Student: The target is TorR, the TorCAD operon transcriptional regulatory protein of Escherichia coli.

Its response regulatory domain: HIVIVEDEPVTQARLQSYFTQEGYTVSVTASGAGLREIMQNQSVDLILLDINLPDENGLMLTRALRERSTVGIILVTGRSDRIDRIVGLEMGADDYVTKPLELRELVVRVKNLL

The starting minibinder: SREERIRRATRDYAQGLAGLARTARNFAELFREYVEEYGASRARIEHFLRSLGAFERRVRARQERRFLREVQ

Computed backbone of the complex, before any changes:
């Protein structure tokens, strides 16, 4: 079960469709609050987490998630966010990808963590 | 067959370790570039190295659990 946390609806739909076609069970949400709701009701194996969320800092969310679980976390970052990538590792992320997204590469990174 | 499960598990494990090494190298390069541009105290460097170590242990444990699951 993969959860995609992405607030931009076109990107969200693209990711959901691609990973569903690859055979994964996929849930989507636009916010940290939505992610927490999904995790209360379902087991989650991996999270694709956009750092730039509307309701909270994605790096702080990463820290909170890691304090409570060993779930796989891949951060989605902007091209110029070198410091955010370093801090993401320090908060407990397992990998990162940069926008614009290369979906074949992303699937490989997901498979390696699952 | 059992033999095929072991071959697949071994391939997946090797690919997972290669991915871990690549990701660890990428983080180390990012940090080196950060240090070259902004500088860093010894304490800042040690914190990064501890974080990298924790990352490596976590991902390696995941790869080991997957291998054991797949060979069963």
């Amino acid at each position: 079960h993969i959860v995609i946390v992405e607030d931009e609806p076109v990107t969200q739909a693209r990711l959901q469709s691609y990973f569903t076609q690859e055979g994964y069970t996929v849930s989507v949400t636009a916010s940290g609050a939505g992610l927490r709701e999904i995790m209360q009701n379902q087991s989650v194996d991996l999270i694709l987490l956009d750092i730039n969320l509307p309701d909270e800092n994605g790096l702080m969310l990463t820290r909170a998630l890691r304090e409570r679980s060993t779930v796989g976390i891949i951060l989605v970052t902007g091209r110029s966010d070198r410091i955010d990538r370093i801090v993401g590792l320090e908060m407990g992320a397992d990998d990162y990808v940069t926008k614009p997204l290369e979906l074949r590469e992303l699937v490989v990174r997901v498979k390696n963590l699952l | 067959s059992r033999e095929e499960r072991i071959r697949r598990a071994t391939r997946d494990y090797a690919q997972g370790l290669a991915g871990l090494a690549r990701t660890a190298r990428n983080f180390a390069e990012l940090f080196r570039e950060y240090v070259e541009e902004y500088g860093a105290s010894r304490a800042r460097i040690e914190h990064f190295l501890r974080s990298l170590g924790a990352f490596e242990r976590r991902v390696r444990a995941r790869q080991e659990r997957r291998f054991l699951r797949e060979v069963q």

Tutor: All structures and binding outcomes here are computed predictions, not measurements.

Student: Binder Val59 rests against target Asp94 and Leu113. How does Val59 to Arg rate?

Tutor: Beneficial, the predictions say, and it becomes the running best. Arginine keeps both contacts and adds a hydrogen bond to Asp94's backbone, while binder Thr23 gains one to target Asp95. A long, positive side chain probably suits this acidic patch.

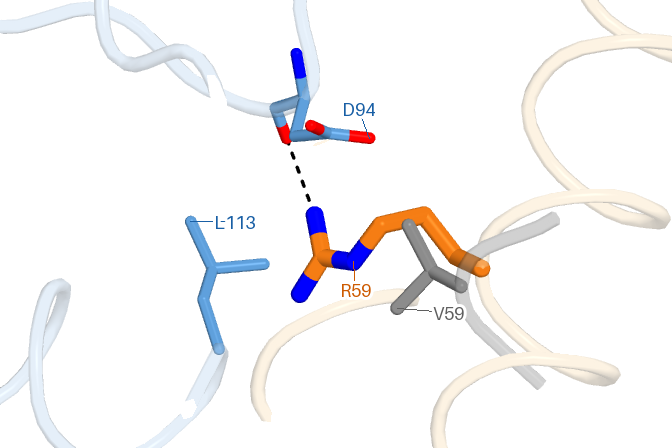
Val59 to Arg beside Asp94 and Leu113, with the old side chain gray, the new orange and target residues blue. Only one of the repeated predictions is pictured each time, with dashes for its possible hydrogen bonds; the discussion ignores those that don't recur across predictions.

Student: Binder Asn26 grazes target Tyr96, while Glu33 and Arg44 form salt bridges with target Arg82 and Glu90. Will Asn26 to Val, Glu33 to Tyr and Arg44 to His strengthen binding?

Tutor: No, predicted binding is far weaker, with no reliable placement of the binder. Removing the charge pairs is a plausible cause, though no single mutation can be blamed.

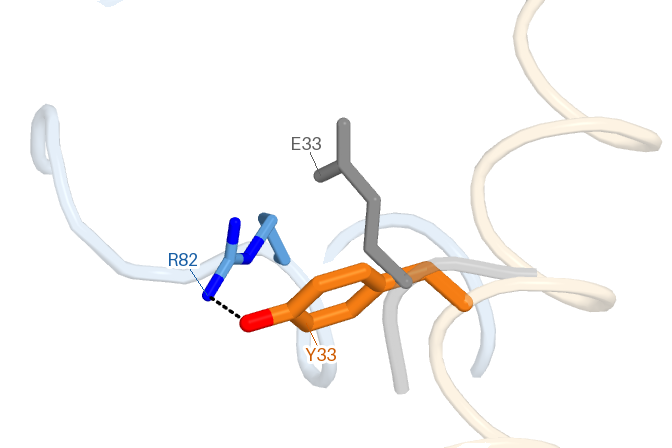
Glu33 to Tyr beside target Arg82.

Student: Binder Phe48 touches target Ile86 and Leu89. Is the Phe48 to Trp mutant a weaker or stronger partner?

Tutor: Weaker, as modelled. Tryptophan keeps Leu89 but loses Ile86, as do binder Leu30 and Phe31, and binder Glu33 loses its salt bridge. The larger ring may pry the binder's first helix off this hydrophobic patch.

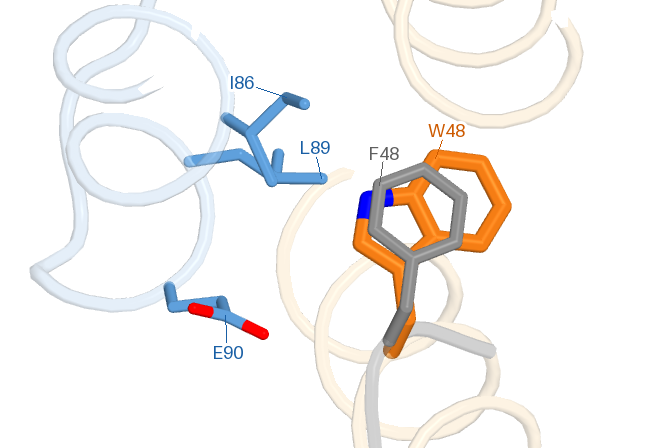
Phe48 to Trp near target Ile86, Leu89 and Glu90.

Student: Binder Gly16 has no lasting contact, Asn26 grazes target Tyr96, and Phe55 meets target Leu89 and Asp94. Rate Gly16 to Ala, Asn26 to Gly and Phe55 to Met together.

Tutor: Beneficial, by prediction, so all three join the running best. Ala16 reaches target Asn112, Gly26 makes no regular contact, and Met55 keeps the ring's partners. Binder Arg59 also gains a salt bridge with target Asp95. Alanine's added methyl or methionine's flexibility may improve the fit, but their effects cannot be separated.

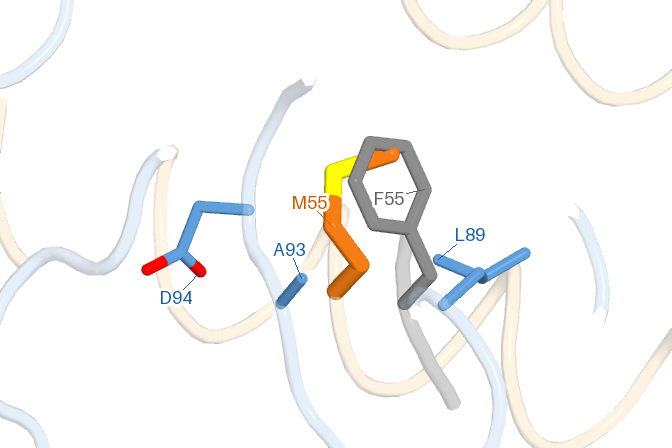
Phe55 to Met near target Leu89, Ala93 and Asp94.

Student: Binder Phe27 lies against target Leu89, Asp95 and Tyr96, Arg57 has no partner, and Arg59 pairs with Asp95. Will Phe27 to Arg, Arg57 to Glu and Arg59 to Val tighten the hold?

Tutor: No, the modelled hold is far weaker. Arg27 retains only Leu89, bonding to its backbone, Val59 merely skims the target, and binder Phe48 and Leu52 lose Leu89. A charge inside the hydrophobic cluster may be part of the cost.

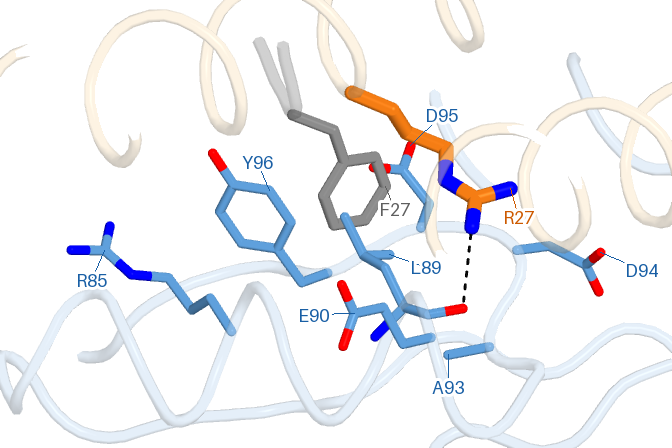
Phe27 to Arg near target Leu89, Asp95 and Tyr96.

Student: Binder Ala28 and Leu49 make no consistent target contact. Do Ala28 to Arg and Leu49 to Gln give a weaker or stronger partner?

Tutor: Slightly stronger, the predictions suggest, and both are carried forward. Neither new residue engages the target, so contacts do not explain the gain.

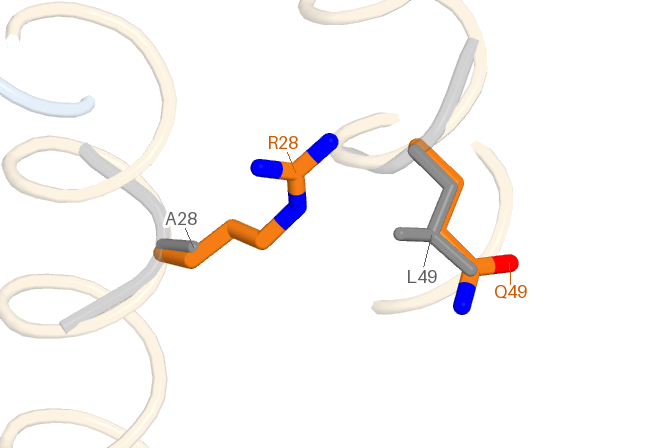
Ala28 to Arg and Leu49 to Gln, with no target residue close enough to draw.

Student: Binder Gly19 brushes target Asn112, while Gly26 and Tyr38 lack steady partners. How would you rate Gly19 to Ala, Gly26 to Asp and Tyr38 to Phe?

Tutor: Neutral, as computed, and they are not kept. Ala19 settles against Asn112, while Asp26 and Phe38 graze target Tyr96 and Arg82. Binder Thr23 and Arg59 lose their bonds to target Asp95, perhaps cancelling those gains.

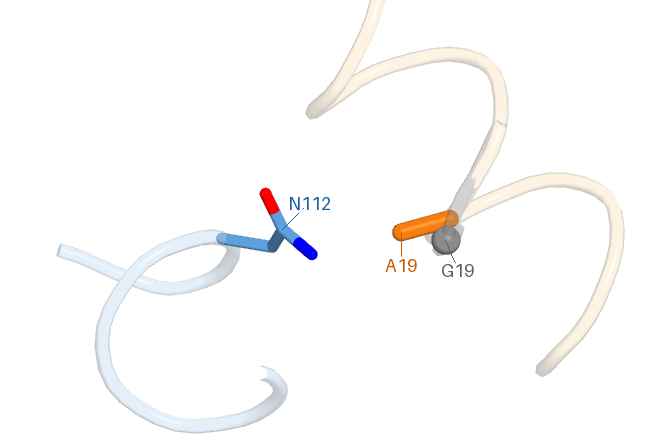
Gly19 to Ala beside target Asn112.

Student: Binder Arg59 contacts target Asp94, Asp95 and Leu113. Will reverting Arg59 to Val, on its own, strengthen binding?

Tutor: No, predicted binding is slightly weaker. Valine still touches Asp94 and Leu113 but cannot supply the hydrogen bond or salt bridge. This small cost suggests that the earlier triple mutant containing it suffered largely through its other mutations.

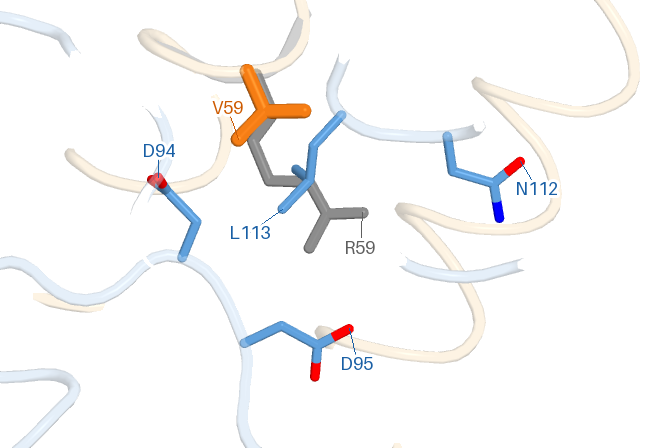
Arg59 to Val near target Asp94, Asp95, Asn112 and Leu113.

Student: Binder Tyr38 has no regular target contact. Is the Tyr38 to Glu mutant weaker or stronger?

Tutor: Apparently neither, in the predictions, so the running best stands. Glutamate finds no partner either, suggesting that this position contributes little.

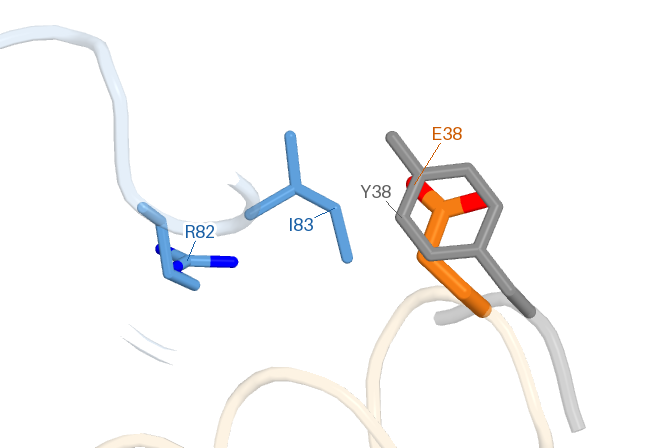
Tyr38 to Glu near target Arg82 and Ile83.

Student: Binder Thr23 sits against target Asp95 and hydrogen-bonds to it. Rate Thr23 to Arg.

Tutor: Very harmful to predicted binding. Arginine forms a salt bridge with Asp95 but also presses against target Arg109, and binder Ala16 loses target Asn112. Extra bulk and repulsion between the arginines probably outweigh the new charge pair.

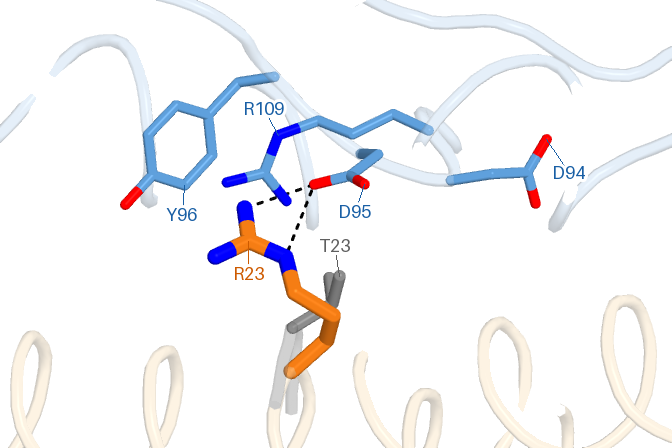
Thr23 to Arg near target Asp94, Asp95, Tyr96 and Arg109.

Student: Binder Gly19 only brushes target Asn112. Will Gly19 to His let the binder engage more strongly?

Tutor: No, less strongly, as modelled. Histidine reaches target Arg109 and Asn112, but binder Ala16 loses Asn112 and Thr23 leaves target Asp95. The ring seems to act as a wedge, gaining contacts at its neighbours' expense.

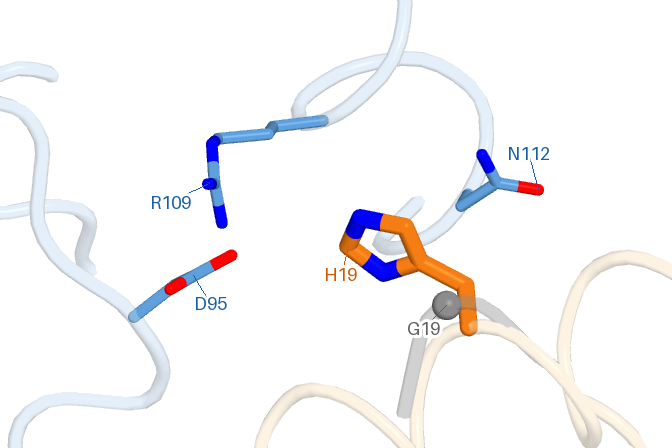
Gly19 to His near target Asp95, Arg109 and Asn112.

Student: Binder Leu52 touches target Leu89, and Arg59 bonds to target Asp94 and Asp95. Is Leu52 to Trp with Arg59 to Asn weaker or stronger?

Tutor: Weaker, the predictions indicate. Trp52 keeps Leu89, but Asn59 scarcely reaches target Asp94 and Leu113, and binder Met55 loses Asp94. Losing arginine's reach and charge may hurt, as may tryptophan's bulk.

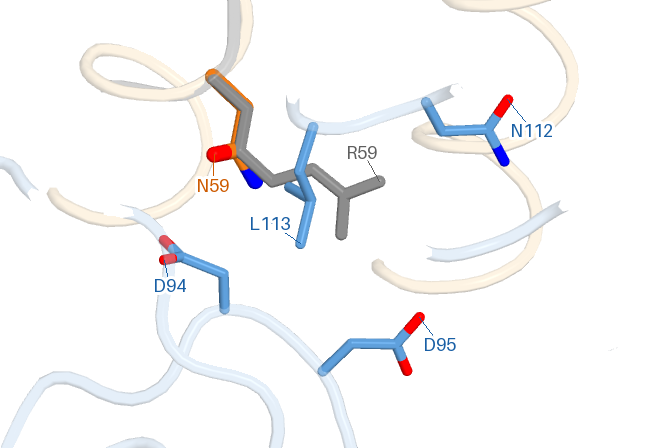
Arg59 to Asn near target Asp94, Asp95, Asn112 and Leu113.

Student: Binder Gln15 skims target Lys111 and Asn112. How does Gln15 to Thr rate?

Tutor: Neutral, by prediction, and it is not adopted. Threonine skims only Asn112. Such glancing contacts probably carry little weight.

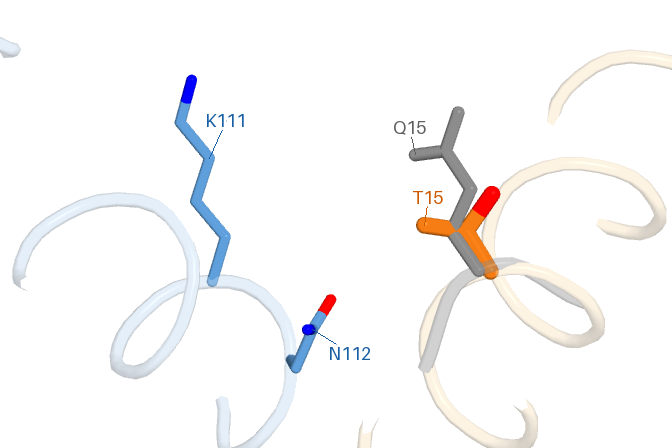
Gln15 to Thr beside target Lys111 and Asn112.

Student: Binder Arg62 hydrogen-bonds to the target backbone at Thr70 and Leu113. Will Arg62 to Val improve the grip?

Tutor: No, the computed grip weakens. Valine just grazes Thr70, and binder Arg59 takes up a bond there, while binder Ala16, Ser51 and Met55 lose contacts. Exposed backbone carbonyls probably favor a long hydrogen-bond donor, and valine's side chain is short and nonpolar.

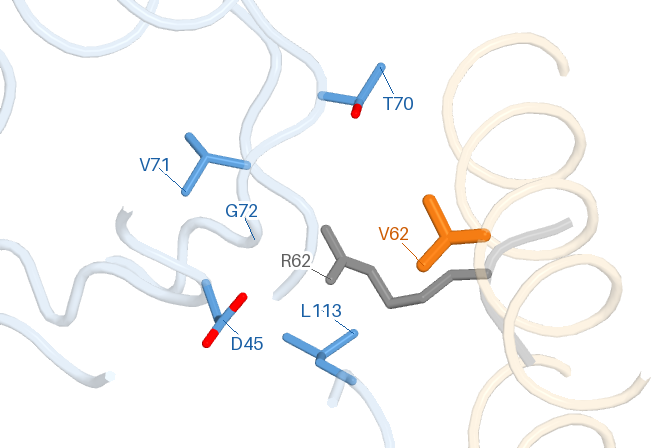
Arg62 to Val near target Asp45, Thr70, Val71, Gly72 and Leu113.

Student: Binder Leu52 and Met55 both touch target Leu89, and Met55 also meets target Asp94. Do Leu52 to Phe and Met55 to Lys make a weaker or stronger partner?

Tutor: Far weaker, as predicted, with no dependable bound arrangement. Lysine may bring charge too close to Leu89, or phenylalanine may crowd it, but there are no trustworthy contacts to decide between them.

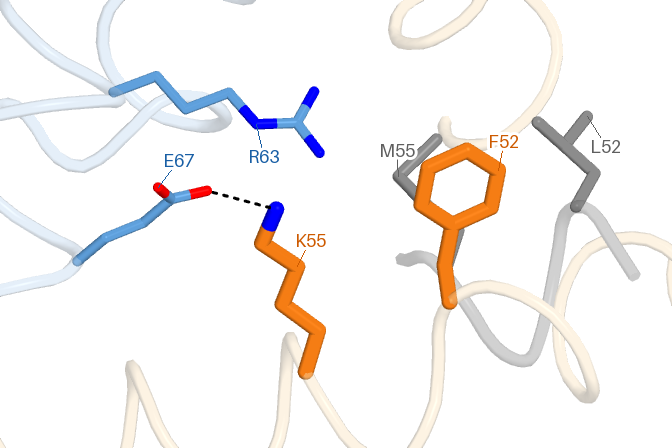
Met55 to Lys and Leu52 to Phe, with the old binder laid onto the new pose, near target Arg63 and Glu67.

Student: Binder Ser51 lies against target Leu89 and Glu90. Rate Ser51 to Lys.

Tutor: Very harmful, the predictions say, and the binder no longer docks convincingly. Lysine could in principle pair with Glu90, but this spot probably has room only for a small side chain.

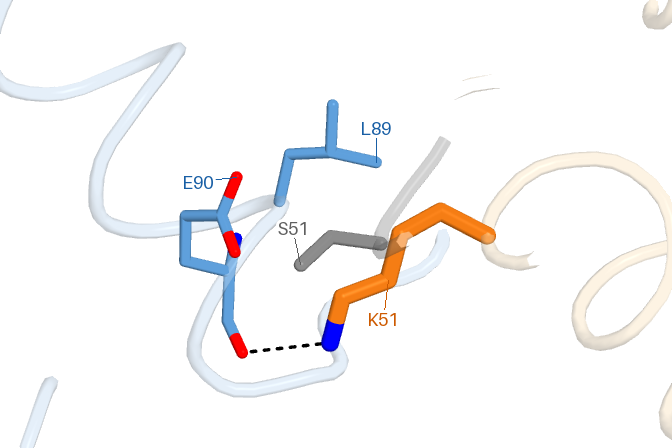
Ser51 to Lys beside target Leu89 and Glu90.

Student: Binder Phe31 touches target Ile86, Tyr38 has no partner, and Arg58 pairs with target Asp94 and bonds to target Gly92's backbone. Will Phe31 to Gln, Tyr38 to Asp and Arg58 to Thr strengthen binding?

Tutor: No, it is expected to be far weaker. None of the new residues holds a target contact. Since glutamate is tolerated at position 38, losing Phe31's hydrophobic packing, Arg58's polar bonds or both is the likelier cause.

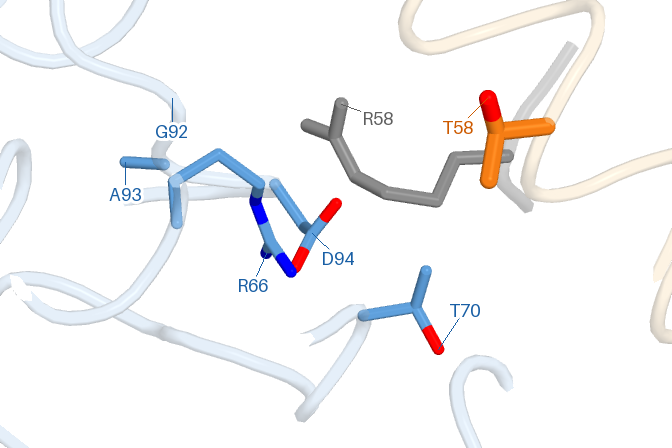
Arg58 to Thr near target Arg66, Thr70, Gly92, Ala93 and Asp94.

Student: Binder Leu52 rests on target Leu89. Is the Leu52 to Met mutant weaker or stronger?

Tutor: Neither, as modelled, so leucine stays. Methionine keeps the Leu89 contact, and its similar size and hydrophobic character probably let it do the same job.

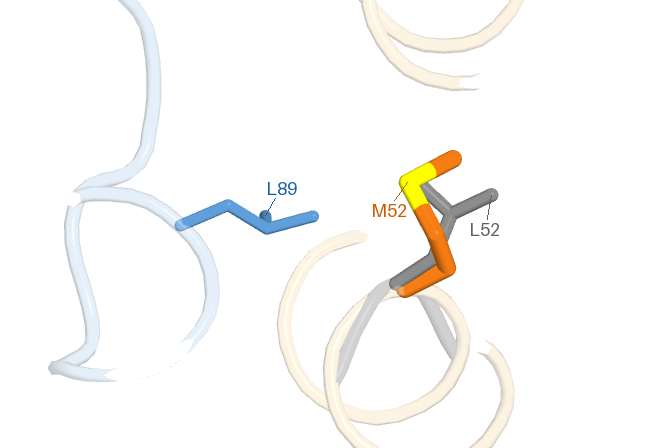
Leu52 to Met beside target Leu89.

Student: Binder Arg66 bonds to target Lys111's backbone and touches target Leu114, while Leu52 meets target Leu89. How do Leu52 to Trp and Arg66 to Tyr rate together?

Tutor: Very harmful to predicted binding, leaving no credible placement. Both mutants containing Trp52 fare poorly, which hints at crowding, but neither isolates it, and losing arginine's backbone bond may also matter.

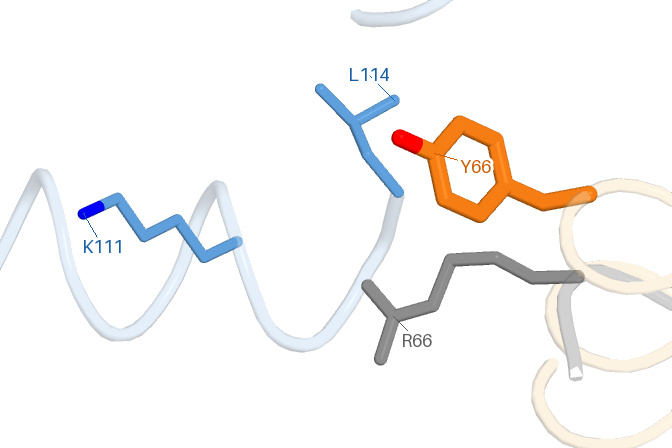
Arg66 to Tyr beside target Lys111 and Leu114.

Student: Which design is best overall?

Tutor: The one carrying Gly16 to Ala, Asn26 to Gly, Ala28 to Arg, Leu49 to Gln, Phe55 to Met and Val59 to Arg. It is predicted to bind far better than the start, with moderate confidence in its interface.

Its sequence: SREERIRRATRDYAQALAGLARTARGFRELFREYVEEYGASRARIEHFQRSLGAMERRRRARQERRFLREVQ

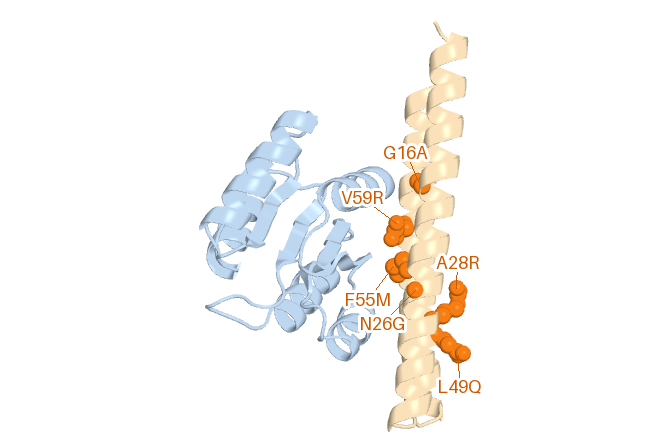
The final complex, with the target pale blue, the binder pale orange and side chains that differ from the start as orange spheres.

Student: What does this target want from a binder?

Tutor: The predictions favor a hydrophobic cluster over target Ile86, Leu89 and Tyr96, supplied by binder Phe27, Leu30, Phe31, Phe48, Met55 and either leucine or methionine at 52. Beside it, they favor long, positive hydrogen-bond donors: binder Arg58 and Arg59 for target Asp94 and Asp95, and binder Arg62 and Arg66 for exposed target backbone. Salt bridges from binder Glu33 and Glu37 to target Arg82, and from binder Arg44 to target Glu90, line the rim, though none is tested alone.

They also favor small residues at binder positions 19, 23 and 51, while 15 and 38 appear tolerant. They argue against enlarging those small residues or Phe48, putting charge into the hydrophobic cluster, placing a positive side chain against target Arg109, and shortening the interface arginines.